# Designing a minibinder against a bacterial rhodanese domain

Target, a bacterial rhodanese domain-containing protein: MSLKNITPEQAKQILESDGTAVYIDVRTEPEFVNGHVPKAVNIPVVWPDPATRQMKPNPDFVNVVSAHFSKGKRIIVGCQAGGRSQFAAELLTQDGFEDVSNMQGGFGGARDPMGRVIAPGWSQLGFPVEMESPPDRSYASLQKNVG

Starting minibinder, 74 residues: LSFKLSAKLILPYAIDLVLDKAFAKGRRFKTPDEFLKSFRKTLKKYFPEKHPMFKEVIKEAKKYVKRLKKELAQ

Predicted structure:
């Protein structure tokens, strides 16, 4: 199964032209609150394990996405740099989601270990940033409404 | 549909974990090998070294580091 990767410019065009598309921010709740793509919903794909404080996969990730979006939904996933959302996109695709794209460079941009920029991020390109969102797009709300 | 976990699926997420932590502290790695050492150390927090997934993820990380070295040599 091939992962579809799109640029932040392509993601912006899709989100502005297709009102049925959704952006899922798969970053942690604190990252989301500090600025995100407008109208994004927050469903973290990894989070700190309370016992060890290590970042571990969210076992509810696919279930929460499935509770809110059909398998045919046009979904763009994004994280801070692109790696977490690449993981998220593959999890969703393996569960039968048909139209999942990963936003390369994520919100903040992708760098190699030496700090070289390899892909600009949404915020680095100067695109609109939402700082707060209605409660119904927060993870706290979305996980409660799984059923 | 059953979920299948693979080293290639884990690698991008694990790279992000290492880089996000380092970059938050203002750190940049001097060489790809320095990154690999840090990556291995971080991965040990998630998998025992004898676990097949640890070995496979390290194998993929070595491929990533090899590509970085090639790119830097130009």
């Amino acid at each position: 199964m091939s992962l579809k990767n799109i640029t932040p410019e392509q993601a912006k065009q899709i989100l502005e032209s297709d009102g049925t598309a959704v952006y899922i921010d798969v970053r942690t709740e604190p990252e989301f609150v500090n600025g995100h793509v407008p109208k994004a919903v927050n469903i973290p794909v990894v989070w700190p394990d309370p016992a060890t404080r290590q970042m571990k996969p969210n076992p509810d990730f696919v279930n929460v996405v499935s509770a809110h979006f059909s398998k045919g939904k046009r979904i763009i996933v994004g994280c801070q740099a692109g790696g977490r959302s690449q993981f998220a996109a593959e999890l969703l695709t393996q569960d039968g989601f048909e139209d999942v794209s990963n936003m390369q460079g994520g919100f903040g941009g992708a760098r190699d270990p030496m700090g070289r920029v390899i892909a600009p991020g949404w915020s680095q390109l100067g695109f609109p940033v939402e700082m707060e969102s209605p409660p119904d797009r927060s993870y706290a709300s979305l996980q409660k409404n799984v059923g | 549909l059953s979920f299948k976990l693979s080293a290639k699926l884990i690698l991008p997420y694990a790279i992000d974990l290492v880089l996000d932590k380092a970059f938050a502290k203002g750190r940049r790695f001097k060489t790809p090998d320095e990154f690999l050492k840090s990556f291995r150390k971080t991965l040990k927090k998630y998998f025992p070294e004898k676990h097949p997934m640890f070995k496979e993820v390290i194998k993929e990380a070595k491929k990533y580091v090899k590509r970085l070295k090639k790119e830097l040599a130009q």

The binder's first helix initially lies across target G83, R84 and F87 and reaches the strand residues V46, M55 and P57. Binder F23, F29, F35, Y64 and L68 gather around the target loop running from R111 to R116.

All structures and binding effects described here are computed predictions, not measurements. Each candidate is compared with the parent, the best design so far. Replaced residues belong to the binder, and their contact partners belong to the target.

## D16L and R28V

D16, in the first helix, hydrogen-bonds to the backbone of G83 and R84. The loop residue R28 rests on M114, near the similarly charged R111.

The candidate is predicted to bind far more loosely than the parent. L16 touches A81 and V28 touches M114 and G115, while binder D20 loses its salt bridge to R84. Leucine's side chain cannot accept hydrogen bonds, which may explain part of the loss.

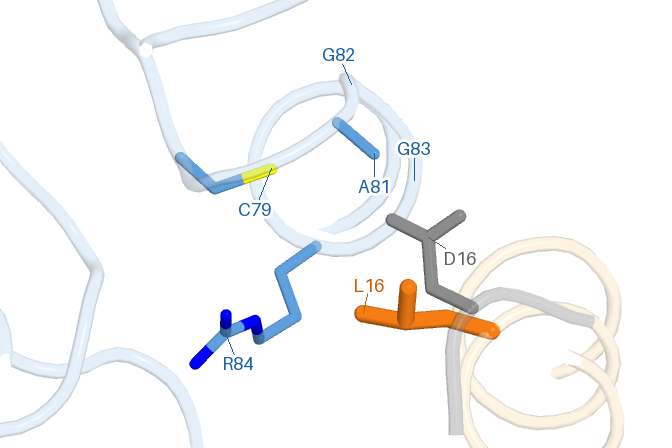
D16L beside target A81, G83 and R84, with the old side chain gray, the new one orange and target residues blue. Here and below, any dashes link polar atoms that lie close in one sampled model; the text follows the consensus of the predictions, so the two can differ.

## D16E, R28E and E71Y

The same D16 and R28 contacts are at stake, while E71, in the third helix, has no steady partner.

This variant shows reduced predicted binding. E16 keeps the backbone hydrogen bonds and pairs with R84, E28 pairs with R111, and Y71 finds no partner. Binder K4 loses its hydrogen bond to Q94, and binder Y46 leaves K56. New salt bridges evidently do not guarantee improvement.

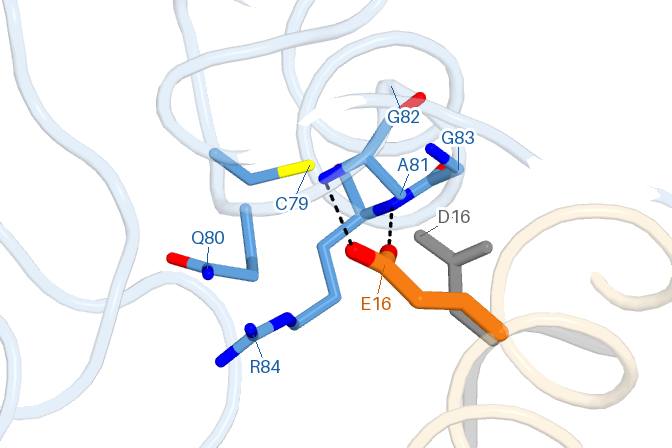
D16E with target A81, G83 and R84.

## L19N and P32I

L19, in the first helix, lies against P113. P32, in the second, lies against M114.

With these replacements, the complex is predicted to form far less readily. No reliable pose emerges, so the new contacts are unknown. Lost nonpolar cover on P113 or altered helix geometry could be responsible.

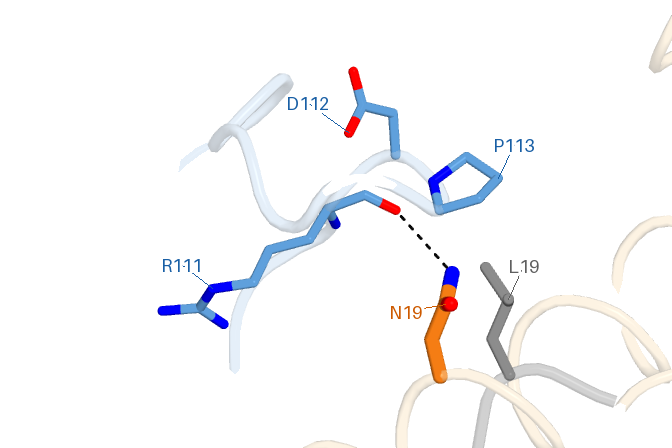
L19N with target R111, D112 and P113.

## D16E and F47Y

D16 still bonds to the backbone of G83 and R84. The loop residue F47 has no steady target contact.

The predicted effect is favorable, and this candidate becomes the parent. Y47 rests on Q54 and hydrogen-bonds to the M55 backbone, while E16 touches A81 and pairs with R84, despite the nearby negative E31. The pose shifts, bringing binder L1 onto P57 and F87 and binder S6 onto P57. The added hydroxyl plausibly anchors the target strand, although neither replacement is tested alone.

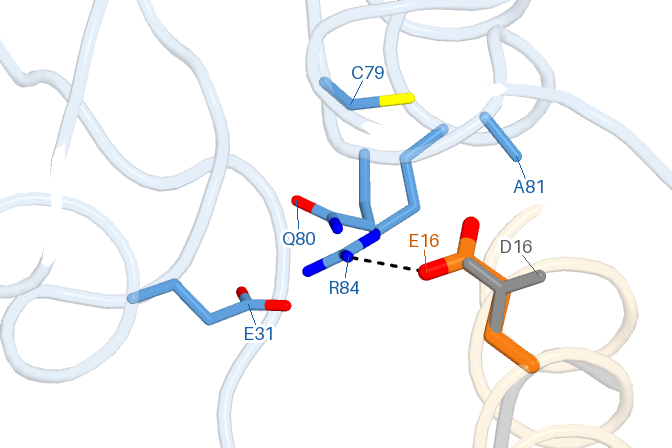
D16E with target E31, A81 and R84, the old binder superposed on the new pose.

## L5F, L9I and I10A

In the first helix, L5 grazes F87, I10 touches M55, and L9 sits among V45, V46, P57, R84 and F87.

The model suggests looser binding than the parent's. F5 reaches L91 and A10 still touches M55, but I9 loses R84 and binder L1 leaves F87. The reshaped helix face may fit this largely nonpolar patch less well.

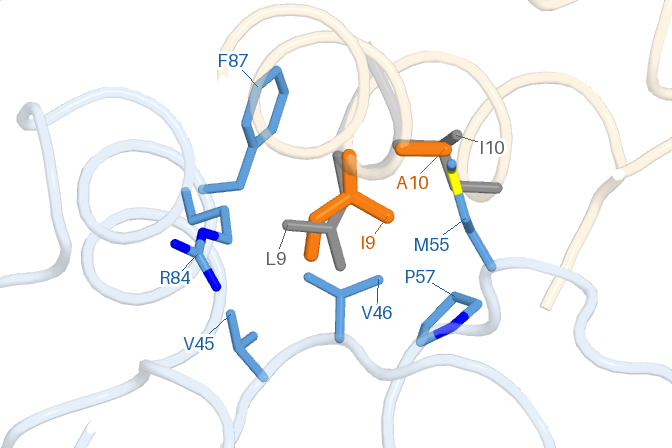
L9I and I10A with target V45, V46, M55, P57, R84 and F87.

## L17F, Y64V and L68V

L17, in the first helix, only brushes M55. Y64 and L68, in the third, both lie against P113.

The variant shows greatly reduced predicted binding. Both valines still touch P113, but F17 has no steady partner. The pose shifts: binder E16 pairs with R111, and binder S6 leaves P57. Small, branched valines may support the pocket around P113 poorly.

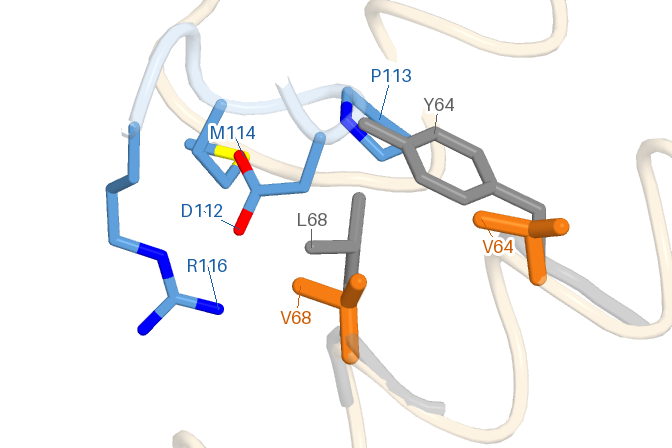
L68V and Y64V with target D112, P113, M114 and R116, the old binder superposed on the new pose.

## L1W, K8F and F29I

The terminal L1 touches P57 and F87, and the helical K8 touches F87. The loop residue F29 rests on P113, with a hydrogen bond between their backbones.

After these changes, the complex is expected to form much less readily. W1 adds P59 and L91, and F8 keeps F87. However, I29 loses the hydrogen bond and merely skims P113 and M114, while binder F23 leaves R111 and G115. A weaker hold on this loop probably outweighs the extra packing.

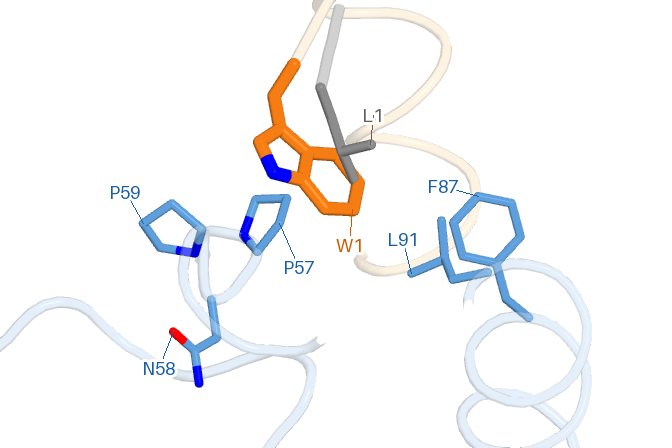
L1W with target P57, P59, F87 and L91.

## P12K, Y13N and L19M

Along the first helix, P12 touches G83 and L19 touches P113. Y13 spans V46, W47, P48, M55 and R84.

The computed effect on binding is detrimental. K12 adds F87 and M19 adds R111 and D112. N13 hydrogen-bonds to R84 but gives up W47, P48 and M55, suggesting that a small amide cannot replace the ring's broad surface.

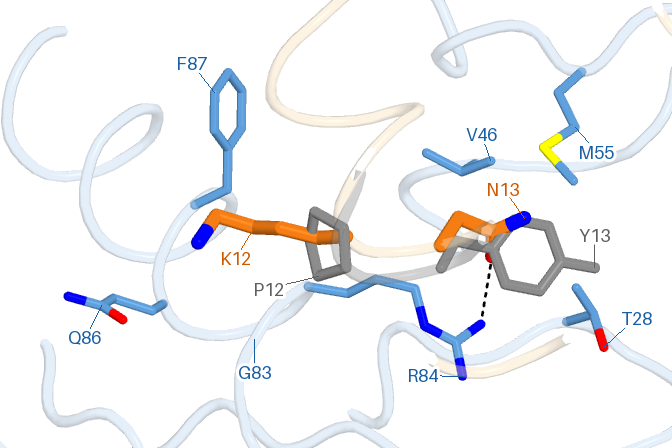
Y13N and P12K with target V46, M55, G83, R84 and F87.

## L5M, E16D and E56A

L5 grazes F87. E16 touches A81 and pairs with R84 but lies near E31. Binder E56, in the third helix, has no steady partner.

This candidate is predicted to bind more tightly and becomes the parent. M5 settles against F87, and A56 stays off the interface. D16 touches Q80 and keeps the salt bridge while avoiding E31, although binder D20 now approaches that charge. Better packing and a shorter acid may both help, but their contributions cannot be separated.

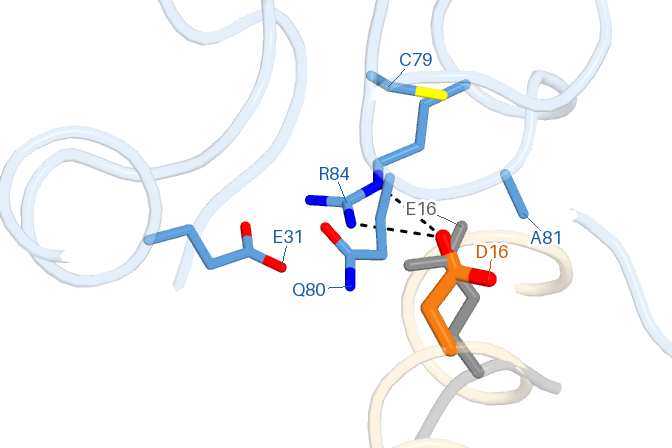
E16D with target E31, Q80, A81 and R84.

## D16E, L19F and Y64W

D16 touches Q80 and pairs with R84. L19 and Y64 both contact P113.

The variant shows weaker modelled binding. F19 and W64 keep P113, and F19 adds D112, but E16 touches only A81. Losing the salt bridge is one plausible cost, and crowding by the larger rings is another.

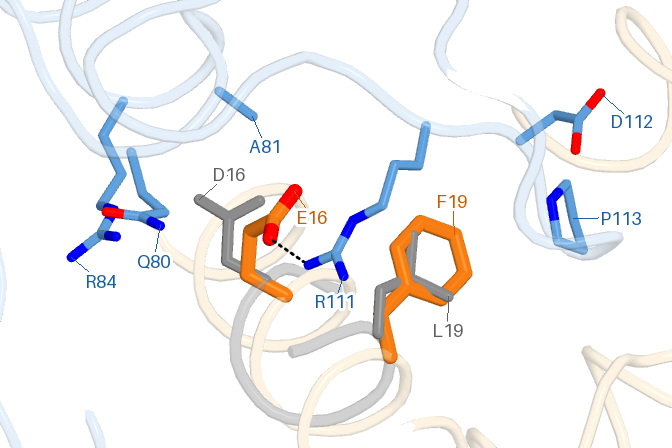
L19F and D16E with target A81, R84, D112 and P113.

## L1Y, I10L and Y64I

L1 rests on P57 and F87, I10 on M55, and Y64 on P113.

With this combination, the complex is predicted to form less readily. Y1 trades F87 for L91 and N58, hydrogen-bonding to the N58 backbone, and L10 keeps M55. I64 no longer holds P113, so thinner cover on that proline may again contribute.

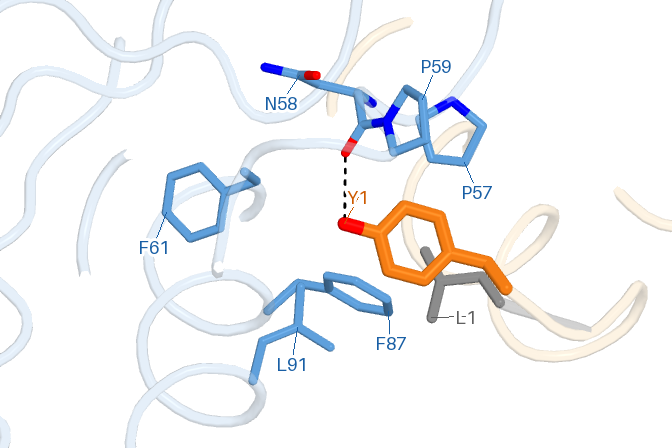
L1Y with target P57, N58, F87 and L91.

## Y13G and D16E

Y13 contacts T28, V46, W47, P48, M55 and R84. D16 touches Q80 and pairs with R84.

The predicted effect is strongly detrimental. E16 retains both partners, though it nears E31, while G13 scarcely reaches M55 and R84. Glycine removes the ring and tends to destabilize helices, making it the likelier cause.

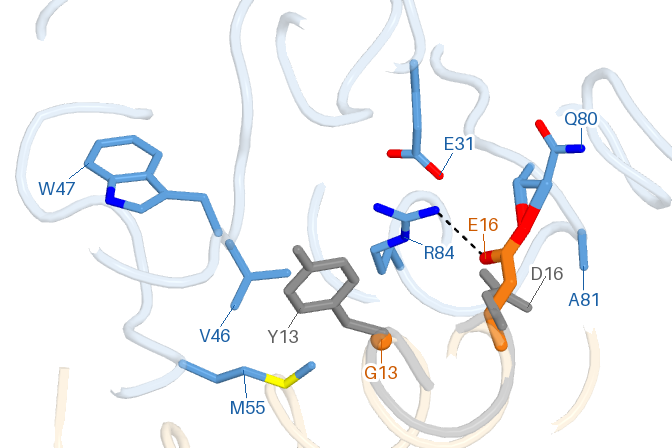
Y13G and D16E with target E31, V46, W47, M55, Q80 and R84.

## P12E and Y46F

P12 touches G83 and R84. Y46, in the second helix, lies against P48 and M55.

Predicted binding is on par with that of the parent, which is retained. Both new residues keep the same partners. The hydroxyl at binder position 46 therefore seems dispensable, and position 12 appears to tolerate an acid.

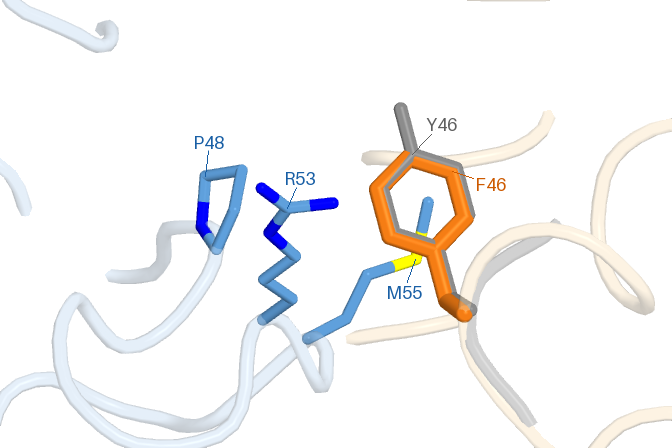
Y46F with target P48, R53 and M55.

## S6L, L9F and Y46E

S6, in the first helix, touches P57, and L9 sits among V45, V46, P57 and F87. Y46 covers P48 and M55.

This variant shows diminished predicted binding. L6 keeps P57, but F9 exchanges both valines for L91. E46 hydrogen-bonds to Q54 and M55 yet loses P48, and binder M5 leaves F87. The polar gains apparently fail to repay the disturbed packing.

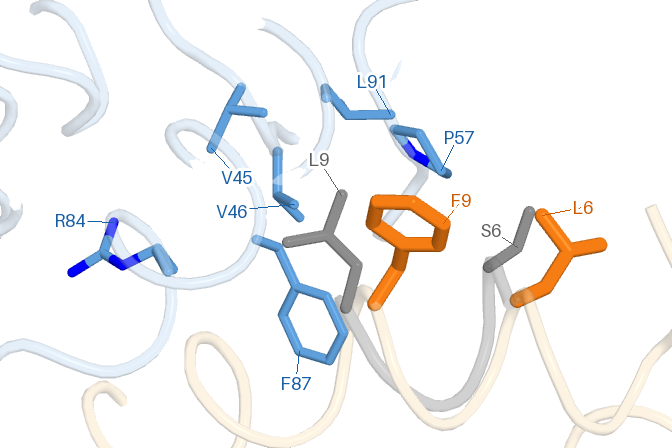
L9F and S6L with target V45, V46, P57, F87 and L91.

## F23R and Y47K

F23, in the first helix, lies against R111, P113 and G115. Y47 touches Q54 and M55 and bonds to the M55 backbone.

Upon these replacements, the modelled complex forms far less readily. Neither R23 nor K47 finds a steady partner. Aromatic anchors are lost on both sides of the site, and target R111 may also repel the new arginine.

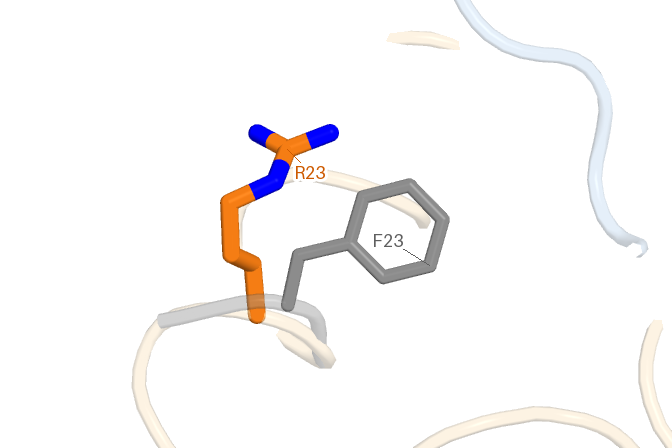
F23R, with the old binder superposed on the new pose and no target residue near enough to draw.

## L1Y, D16Q and F23W

L1 touches P57 and F87, D16 touches Q80 and pairs with R84, and F23 covers R111, P113 and G115.

The expected effect on binding is very unfavorable. Y1 bonds to the N58 backbone but loses F87, Q16 keeps only Q80, and W23 keeps only R111. The missing charge and poorer fit against the loop could both matter.

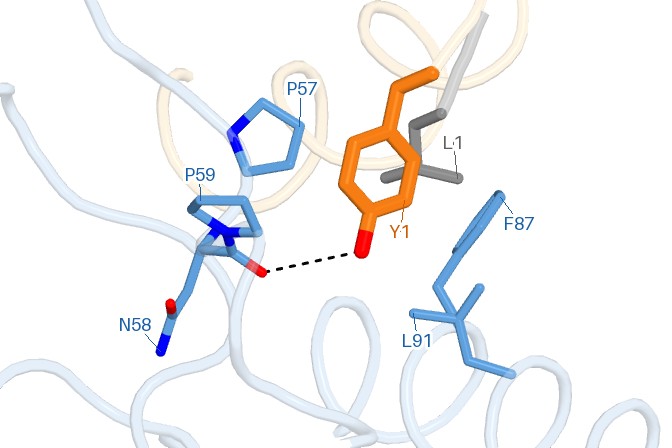
L1Y with target P57, N58 and F87.

## L1A and F29W

L1 rests on P57 and F87. F29 holds P113 through packing and a backbone hydrogen bond.

The candidate is computed to bind far more loosely. W29 preserves both interactions, but A1 loses its partners. The pose shifts, pulling binder L9 off V45 and V46 and restoring some starting contacts. L1 may help hold the helix in place, though tryptophan's bulk could also displace it.

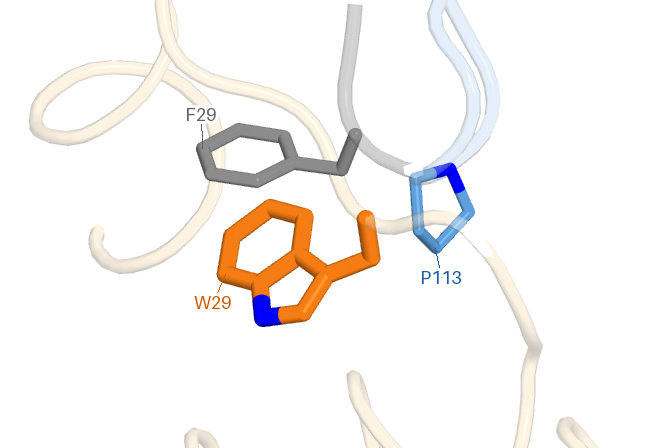
F29W with target P113.

## F23Y, F29D and Y46W

F23 covers R111, P113 and G115, F29 holds P113, and Y46 lies against P48 and M55.

The variant shows sharply reduced predicted binding. Y23 keeps only R111, and D29 loses the backbone bond and hardly reaches P113. W46 gains a hydrogen bond to Q54 but loses P48, as does binder Y13. Both the loop and the strands appear less well covered.

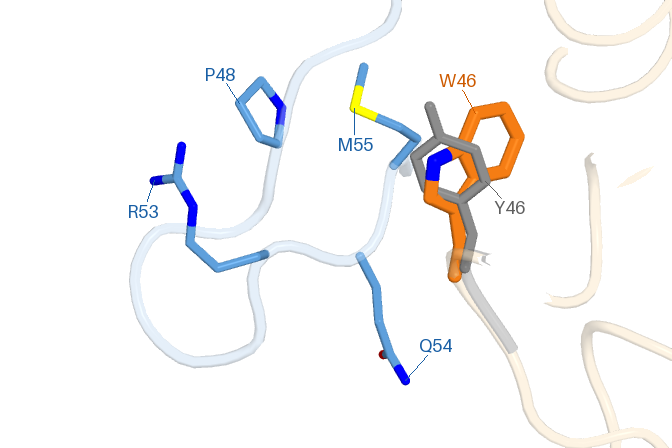
Y46W with target P48, Q54 and M55.

## What the predictions favor

The best design comes from L5M, E16D and E56A: LSFKMSAKLILPYAIDLVLDKAFAKGRRFKTPDEFLKSFRKTLKKYYPEKHPMFKAVIKEAKKYVKRLKKELAQ

Position 16 has returned to aspartate, so the net replacements are L5M, F47Y and E56A. The design is predicted to bind far better than the start, with a confidently modelled interface.

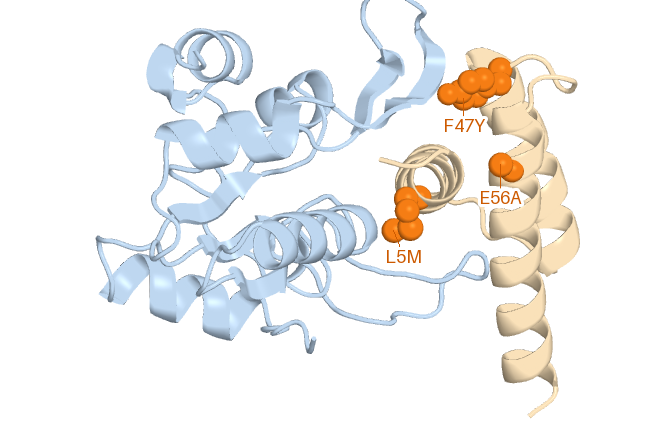
The final complex, with the target pale blue, the binder pale orange and side chains that differ from the start as orange spheres.

Because replacements were tested in groups, preferences at single positions remain inferences. The predictions favor nonpolar side chains against the target patch of V45, V46, P57 and F87, supplied by binder L1, M5 and L9. Along the target strands, they favor binder Y13 across V46, W47, P48 and M55, tyrosine or phenylalanine at 46, and Y47 bonded to the M55 backbone.

Target R84 suits an acid at binder position 16, with aspartate keeping clear of E31 in the final pose. Target P113 suits a close nonpolar enclosure of binder L19, F23, F29, F35, Y64 and L68, including the backbone hydrogen bond from F29.

The predictions argue against shrinking Y13, neutralizing position 16, or putting charged or smaller residues around P113. Larger rings at binder positions 1, 9, 23 and 29 also appear only in candidates with weaker predicted binding, so a close fit seems to matter more than added bulk.